# Nanobody design against a Trichomonas vaginalis NlpC/P60 peptidase

The target was a clan CA, family C40 cysteine peptidase of the NlpC/P60 superfamily from Trichomonas vaginalis, and the binder was a 115-residue nanobody (VHH).

Target sequence: MFTILFSVAECGRHRHRNVEEKPVANTRGDDIWNVACSRLGCPYVWGATGPNQFDCSGLTQWAHRQVGINIPRVTYDQVRGGFETNGMRGDICCFYEPCSHVGICDGVGNYIHAPHSGDVVRISNYWVNVKQFRRYW

Starting nanobody: QVQLQESGGGLVQPGGSLRLSCAASGSPISLYFVGWYRQPPGKQREWVATIFPSGRTYYADSVKGRFAISRDNAKNTVYLQMNDLKPEDTAVYYCNAFLGIDDSWGQGTQVTVSS

The two are predicted to dock like this:
Amino acid sequence: MFTILFSVAECGRHRHRNVEEKPVANTRGDDIWNVACSRLGCPYVWGATGPNQFDCSGLTQWAHRQVGINIPRVTYDQVRGGFETNGMRGDICCFYEPCSHVGICDGVGNYIHAPHSGDVVRISNYWVNVKQFRRYW
Amino acid sequence: QVQLQESGGGLVQPGGSLRLSCAASGSPISLYFVGWYRQPPGKQREWVATIFPSGRTYYADSVKGRFAISRDNAKNTVYLQMNDLKPEDTAVYYCNAFLGIDDSWGQGTQVTVSS
């Protein structure tokens, strides 16, 4: 039985310390999700890799680096590395075919991403056009 | 908003040790992701280590087994213990504390490992 870890309370999820089902502790994936969420509100800047500005693959790369994992810079290389999964917290979600956008998923239908120019790092609530999930951890 | 001040840099022989301190004020440091970064002469700033609010720690491959990041909540301070120092560890070391839009850097402290 899996319980969702409450890092999401800090990322705009509303349940403060709800009654827990027991989580599968996914400590590196949780850390990747949590550190990505620390960037909420940072502006999208094409070509940026953090710490205060990001494009989509720059955010995924920066978040992985914080847990000691180096992943490729661009979306199409990110989708070729690691291994394919069913989307657990901390996995990279890859959008469209070919992969032109990435984010980090929470395992329950949300993802954090740097969407496009004029926007900020934010959480989106749909798995729209997710084609695969990748894990490097 | 948290304010940070690094200390503990200096000149050390290869194989030596230093402990850097990142003293925080204005907010409890335990709420933040705290990282150490370094900028070698003529190079871009690079990540060294991070301590998460949970206390979990992660390291760059180049420093694993030699450097240890830790936190003392009572002193509101994060440390970087650097052992078995090498000439390539020569850099200005910065601490960074971040959470949401709150993103603070210290002024840096010079570490020089002379061979």

Residues are numbered sequentially along each chain, without an antibody numbering scheme. All structures and outcomes here were computed, and none was measured in an experiment.

The starting site lay mainly on two helical stretches of the target, Asp31 to Arg39 and Trp62 to Val67. On the first, the nanobody's CDR1 and CDR2 loops covered Asp31, Val35 and Ser38, while CDR3 reached Arg39 and the loop residue Asn52. On the second, the nanobody's framework residues Tyr37 and Trp47 met the target around Gln66. Each round mutated the baseline, meaning the best design up to that point, and was compared with it.

## Round 1: Tyr58 to His

Mutating Tyr58 to His in CDR2 was predicted to diminish binding. The tyrosine had hydrogen-bonded to the target's Asp31 and packed against both Asp31 and Val67, whereas the variant could not be placed with confidence. Histidine is shorter and more polar, so it probably could not reach the carboxylate and cover the valine at once. Tyr58 was kept.

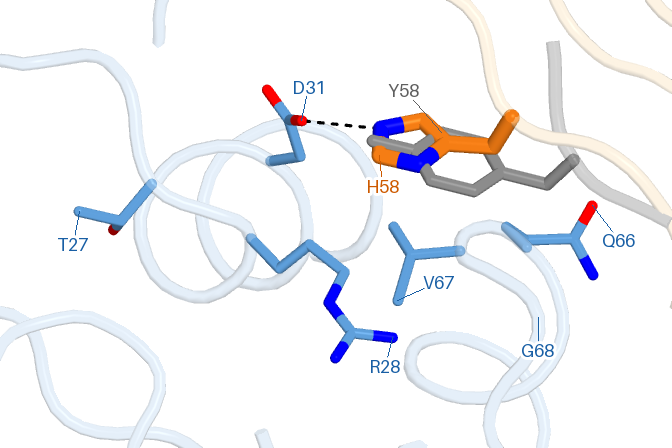
Tyr58 to His near target Arg28, Asp31 and Val67, with the old side chain in gray, the new one in orange and target residues in blue. Throughout, dashed lines are the polar contacts of just the one model drawn; a bond that most other predictions lack is treated as absent in the text.

## Round 2: Phe33 to Asn

With Phe33 changed to Asn in CDR1, the nanobody was less likely to bind, by the model. The phenyl ring had rested on the target helix at Asn34, Val35 and Ser38, and no dependable binding mode emerged without it. A small polar amide presumably made a poor cover for this surface, especially the valine. The baseline was unchanged.

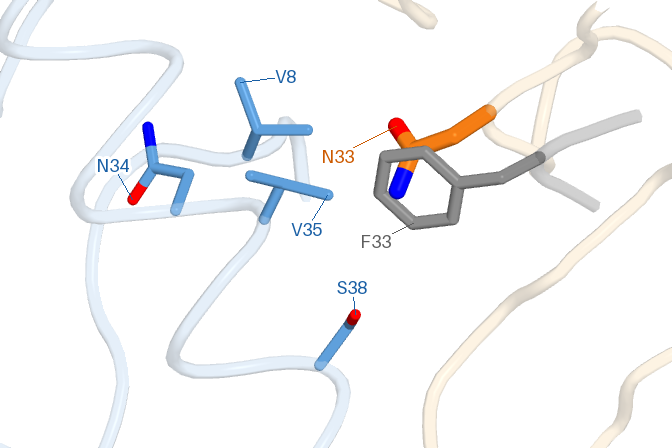
Phe33 to Asn beside target Asn34, Val35 and Ser38.

## Round 3: Pro53 to Ile

The CDR2 mutation Pro53 to Ile outperformed the baseline in silico. Neither residue touched the target consistently, but nearby the nanobody's Arg56 gained a hydrogen bond to the backbone of target Asn26, and its Tyr58 began packing against target Arg28. Removing proline's backbone constraint may have let the loop settle more closely. Ile53 was carried forward.

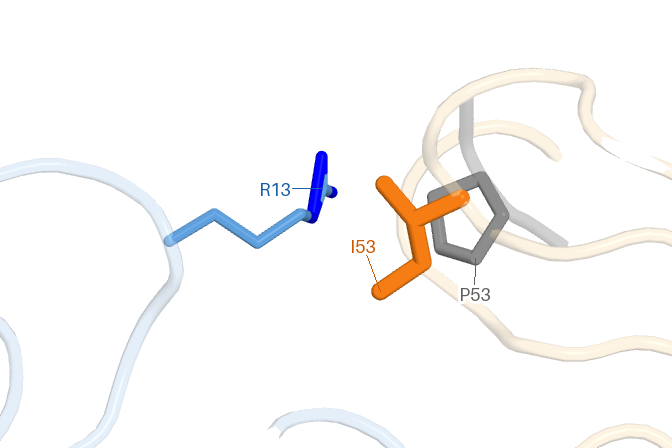
Pro53 to Ile, shown with target Arg13.

## Round 4: Thr50 to Asn

Replacing Thr50 with Asn in CDR2 made the design much less likely to bind, by the model. The threonine had only grazed the target's Gln66, and the variant's placement was uncertain. So light a contact does not explain the size of the loss, although the branched threonine may have helped support the strand leading into the loop. Thr50 stayed.

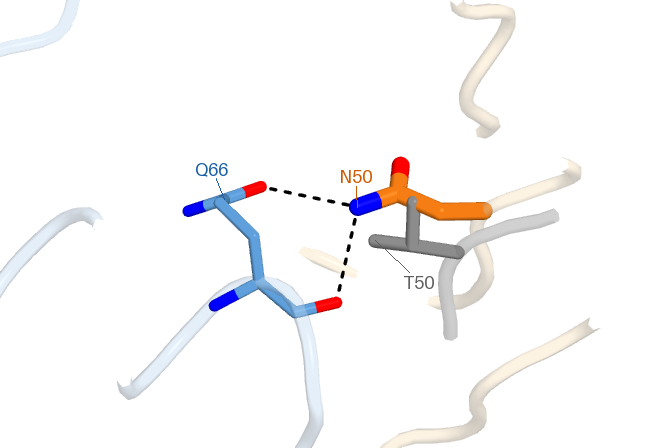
Thr50 to Asn next to target Gln66.

## Round 5: Leu99 to Met

Leu99 to Met, in CDR3, underperformed in silico. The leucine had made glancing contact with the target's Ser38 and Arg39, and the methionine variant had no reliable pose. Both side chains are hydrophobic, so the more flexible methionine may simply have held the loop less firmly. The mutation was dropped.

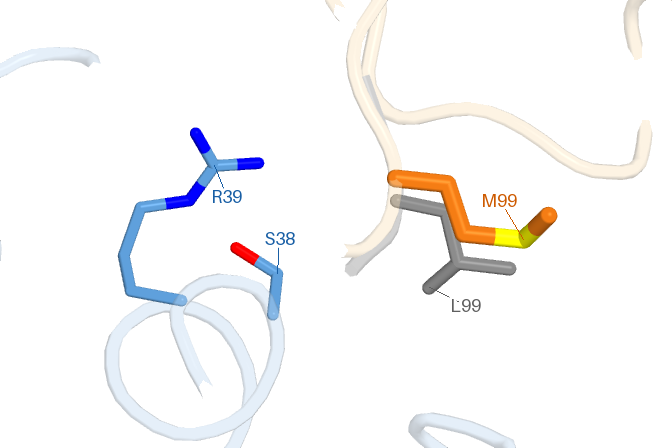
Leu99 to Met near target Ser38 and Arg39.

## Round 6: Ile101 to Phe

A large drop in binding was predicted when Ile101 in CDR3 became Phe. The isoleucine had packed on Gly41 in a target loop, but the variant could not be positioned with any certainty. Packing against glycine means lying close to the target's backbone, which may have left too little room for an aromatic ring. The baseline kept Ile101.

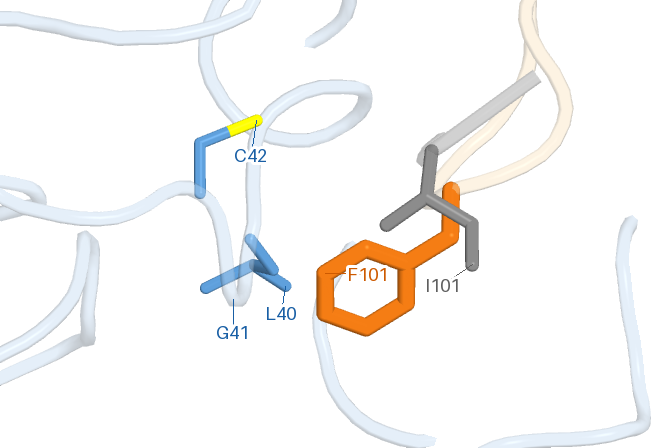
Ile101 to Phe beside target Leu40, Gly41 and Cys42.

## Round 7: Ser54 to Gly

Changing Ser54 to Gly in CDR2 left the nanobody less likely to bind, by the model. The serine had no persistent contact with the target, yet the variant lacked a well-defined pose. The contacts offer no explanation, though glycine could have loosened the loop. Ser54 was retained.

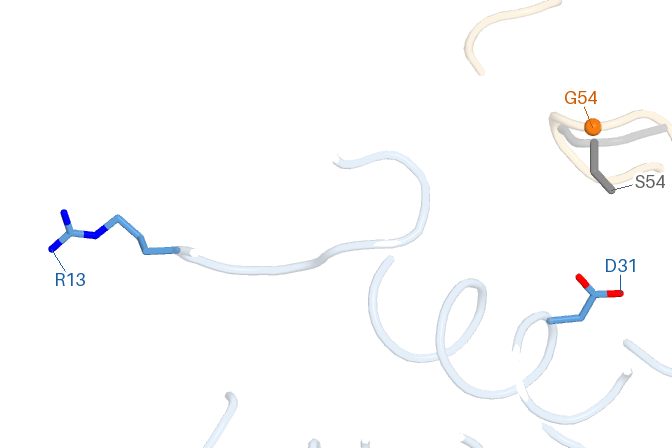
Ser54 to Gly, shown with target Arg13 and Asp31.

## Round 8: Ile53 to Arg

Ile53 to Arg underperformed the baseline by a wide margin in silico. The isoleucine had no regular partner on the target, and the arginine variant gave no trustworthy pose, so no particular lost contact accounts for the result. A long, charged side chain may have been hard to accommodate between CDR2 and the target's N-terminal segment. Ile53 remained.

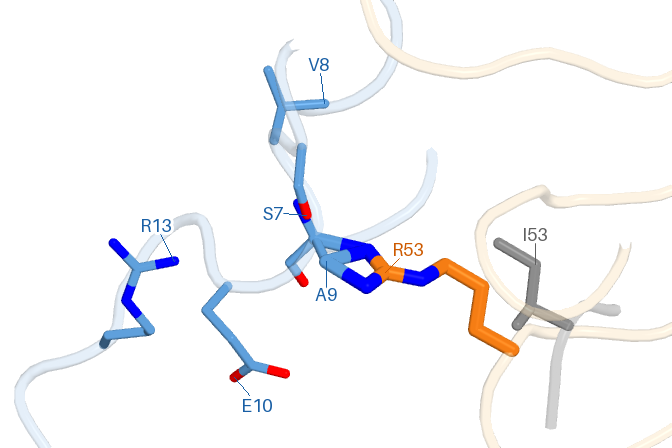
Ile53 to Arg near target Ser7, Val8, Ala9, Glu10 and Arg13.

## Round 9: Phe52 to Arg

Mutating Phe52 to Arg in CDR2 was predicted to diminish binding sharply. The ring had spanned both target helices, packing on Asp31, Val35, Gln66 and Val67, and the model found no convincing arrangement for the variant. Arginine could in principle pair with Asp31, but placing a charge against the valines probably cost more than that could return. The mutation was discarded.

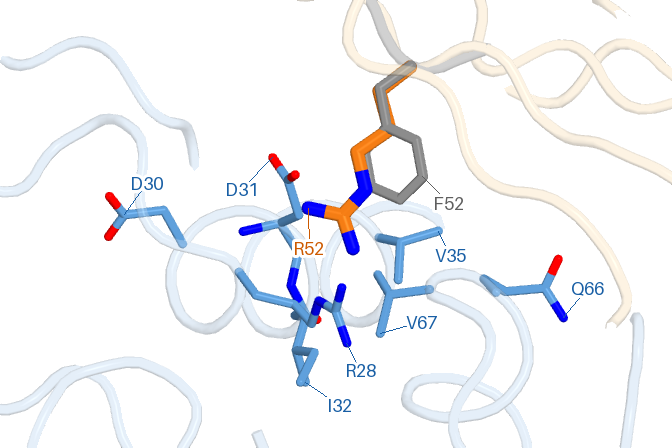
Phe52 to Arg, with the variant laid onto the earlier design's pose, among target Asp31, Val35, Gln66 and Val67.

## Round 10: Phe33 to Tyr

Phe33 to Tyr performed about as well as the baseline in silico. The tyrosine still packed on the target's Val35 and Ser38, but lost the contact with Asn34, and the nanobody's Arg56 no longer bonded to the backbone of target Asn26. Read alongside round 2, this suggested that the ring mattered here and that a hydroxyl added no net benefit. Phe33 stayed in the baseline.

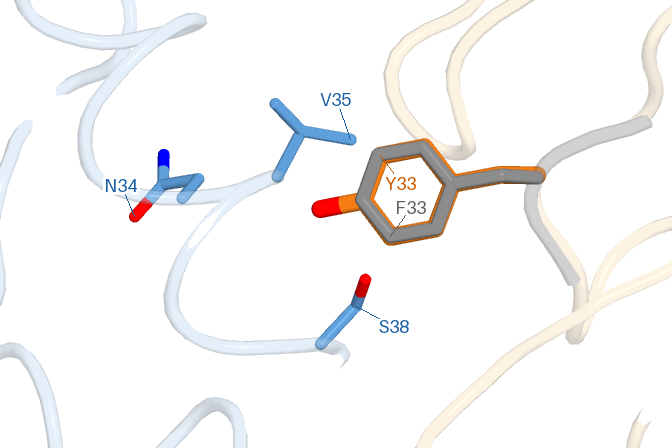
Phe33 to Tyr beside target Asn34, Val35 and Ser38.

## Round 11: Tyr32 to Thr

With Tyr32 mutated to Thr in CDR1, the design was far more likely to bind, by the model. Neither side chain made lasting contact with the target, but the nanobody shifted on the site. Its Thr50 now hydrogen-bonded to the backbone of target Gln66. Its Phe98 left the target's Val35 and Ser38, packed on Pro51 and made a backbone hydrogen bond to Arg39, while its Phe33 gave up target Asn34.

The benefit was apparently indirect, perhaps because removing a bulky ring let the loops seat differently. Thr32 joined the baseline.

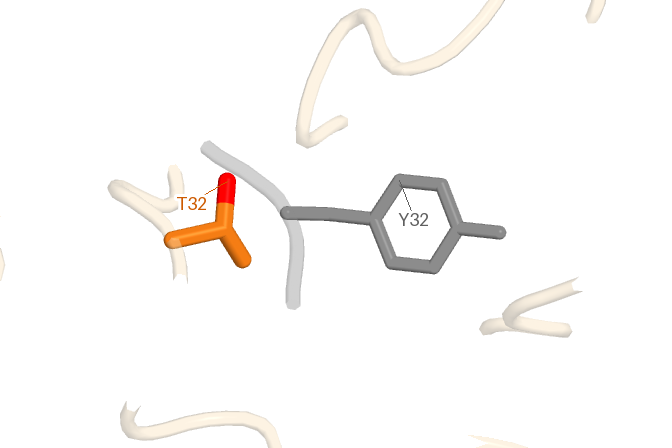
Tyr32 to Thr, with no target residue close enough to be drawn.

## Round 12: Phe52 to Met

Phe52 to Met was predicted to boost binding substantially. In the shifted pose, the phenylalanine had packed on the target's Asp31, Val35 and Val67. Methionine kept Asp31 and Val35, and the nanobody's Trp47 took over the contact with Val67, although its Asp103 lost a hydrogen bond to target Asn52.

Unlike the arginine of round 9, methionine preserved the position's hydrophobic character. Being slimmer and more flexible than a ring, it may also have let the framework sit closer. Met52 was adopted.

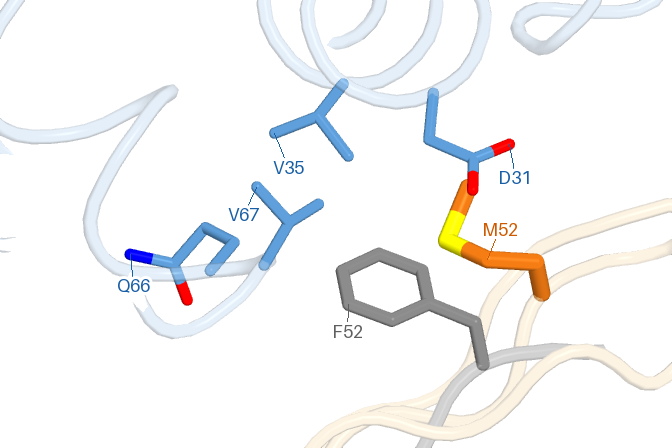
Phe52 to Met among target Asp31, Val35, Gln66 and Val67.

## Round 13: Ile101 to Pro and Asp103 to Thr

Together, the CDR3 mutations Ile101 to Pro and Asp103 to Thr outperformed the baseline in silico. Ile101 had packed on the target's Gly41 and Cys42 and made a backbone hydrogen bond to Asn52. Proline kept the packing but lost the bond. Meanwhile, Thr103 bonded to target Asn52 through its own backbone, where Asp103 had only brushed that residue.

A compact proline may have stiffened the loop while still fitting where phenylalanine apparently had not. Neither mutation was tested alone, so the gain cannot be assigned to either. Both were carried forward.

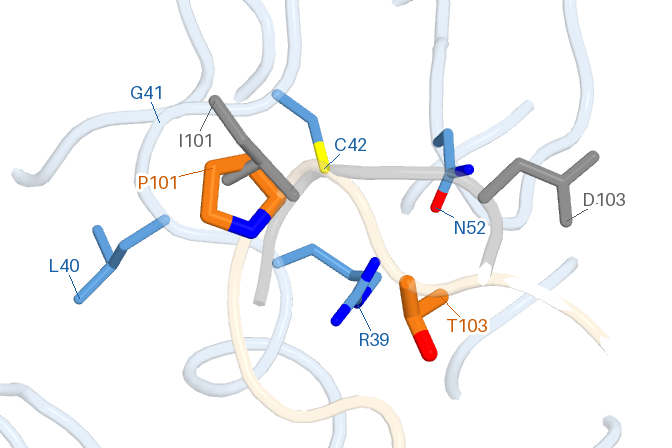
Ile101 to Pro and Asp103 to Thr near target Arg39, Gly41, Cys42 and Asn52.

## Round 14: Arg56 to Asn

Predicted binding was essentially unchanged by Arg56 to Asn in CDR2. The arginine had formed a salt bridge with the target's Asp31 and a hydrogen bond to the backbone of Thr27. Asparagine instead hydrogen-bonded to Asp31 and the backbone of Asn26, and the nanobody's Ser54 came to rest on that same Asn26. Neutral hydrogen bonds therefore seemed able to stand in for the charge pair. The baseline kept Arg56.

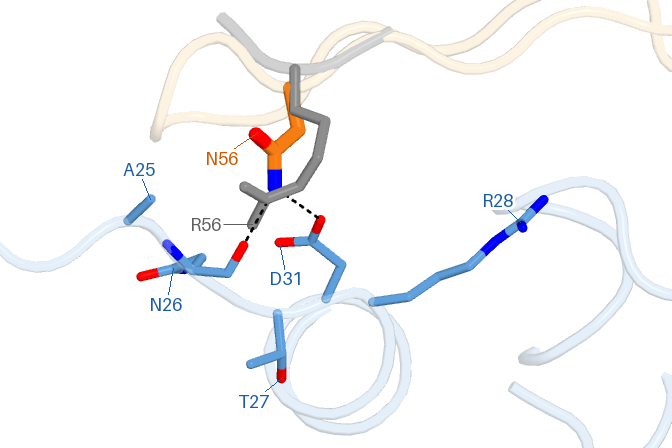
Arg56 to Asn near target Asn26, Thr27 and Asp31.

## Round 15: Ile53 to Leu

The Ile53 to Leu variant was about as likely to bind as the baseline, by the model. By this stage the isoleucine packed on the target's Val8, whereas leucine found no consistent contact. The Val8 contact thus appeared dispensable, with either aliphatic side chain suiting the loop. Ile53 was left in place.

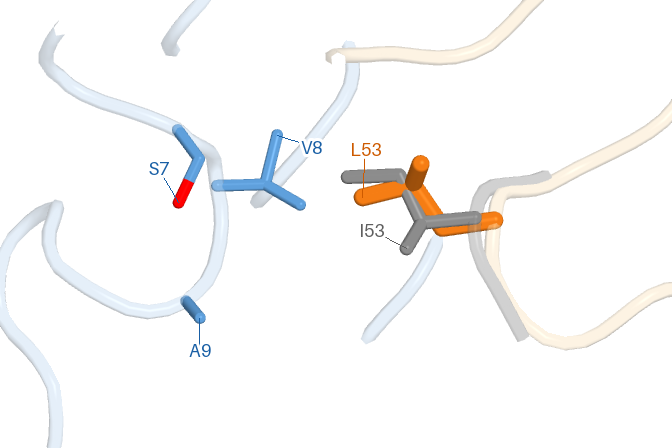
Ile53 to Leu beside target Ser7, Val8 and Ala9.

## Round 16: Leu31 to Thr

Leu31 to Thr, in CDR1, roughly matched the baseline in silico. The leucine had just skimmed the target's Ser7, and threonine made no stable contact. This position at the rim probably contributed little with either side chain. The mutation was not kept.

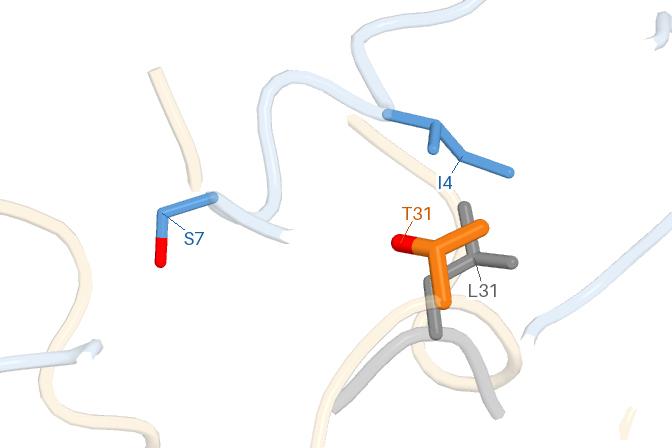
Leu31 to Thr near target Ile4 and Ser7.

## Round 17: Thr103 to Arg

Swapping Thr103 for Arg in CDR3 was predicted to diminish binding greatly. The threonine's backbone hydrogen bond to target Asn52 gave way to a marginal contact. Arginine also brought bulk and positive charge near the target's Arg39, which had paired with Asp103 in the starting design. Repulsion or crowding may have displaced the loop, and Thr103 was retained.

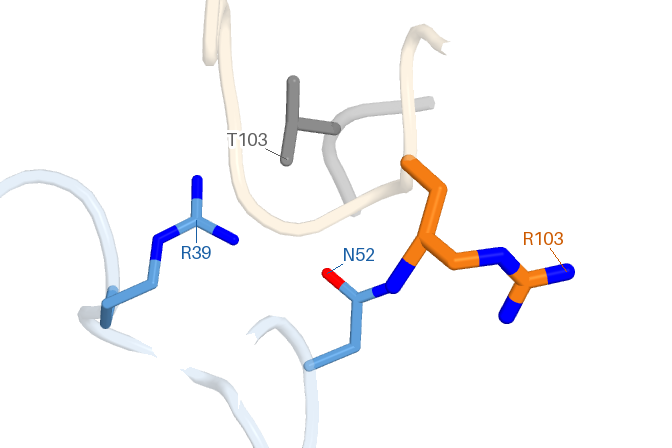
Thr103 to Arg near target Arg39 and Asn52.

## The final design

The best design was the one from round 13, carrying Tyr32 to Thr, Phe52 to Met, Pro53 to Ile, Ile101 to Pro and Asp103 to Thr. It far outperformed the starting nanobody in silico, and its interface was predicted with confidence.

Final nanobody: QVQLQESGGGLVQPGGSLRLSCAASGSPISLTFVGWYRQPPGKQREWVATIMISGRTYYADSVKGRFAISRDNAKNTVYLQMNDLKPEDTAVYYCNAFLGPDTSWGQGTQVTVSS

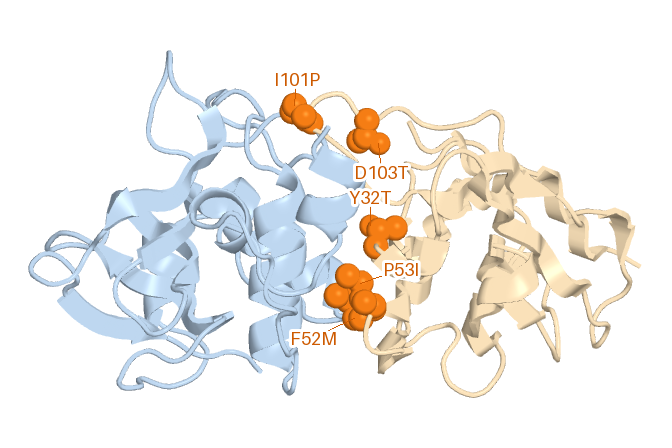
The whole final complex, with the target in pale blue, the nanobody in pale orange and the side chains that differ from the start as orange spheres.

## What the target wants from a binder

Around the target's Val35 and Ser38, the predictions favored nonpolar cover: an aromatic ring at nanobody position 33 and a flexible methionine at 52. Target Asp31 was best served by hydrogen-bond donors, with tyrosine at nanobody position 58 and either arginine or asparagine at 56. The nanobody's Tyr37, Trp47 and Thr50 held the target's Arg65 to Gly68 stretch, although of these only Thr50 was tested.

In CDR3, the favored design relied on close packing and backbone hydrogen bonds. Phe98, never mutated, lay against the target's Arg39, Pro51 and Trp62, and the backbones of Phe98 and Gly100 bonded to Arg39. The nanobody's compact Pro101 covered target Gly41 and Cys42, and its Thr103 bonded to target Asn52. Positions with little direct contact also counted, as the model preferred threonine to tyrosine at nanobody position 32 and an aliphatic side chain at 53.

The predictions argued most strongly against arginine at nanobody positions 52, 53 and 103, phenylalanine at 101 and asparagine at 50. They also disfavored asparagine at 33, glycine at 54, histidine at 58 and methionine at 99.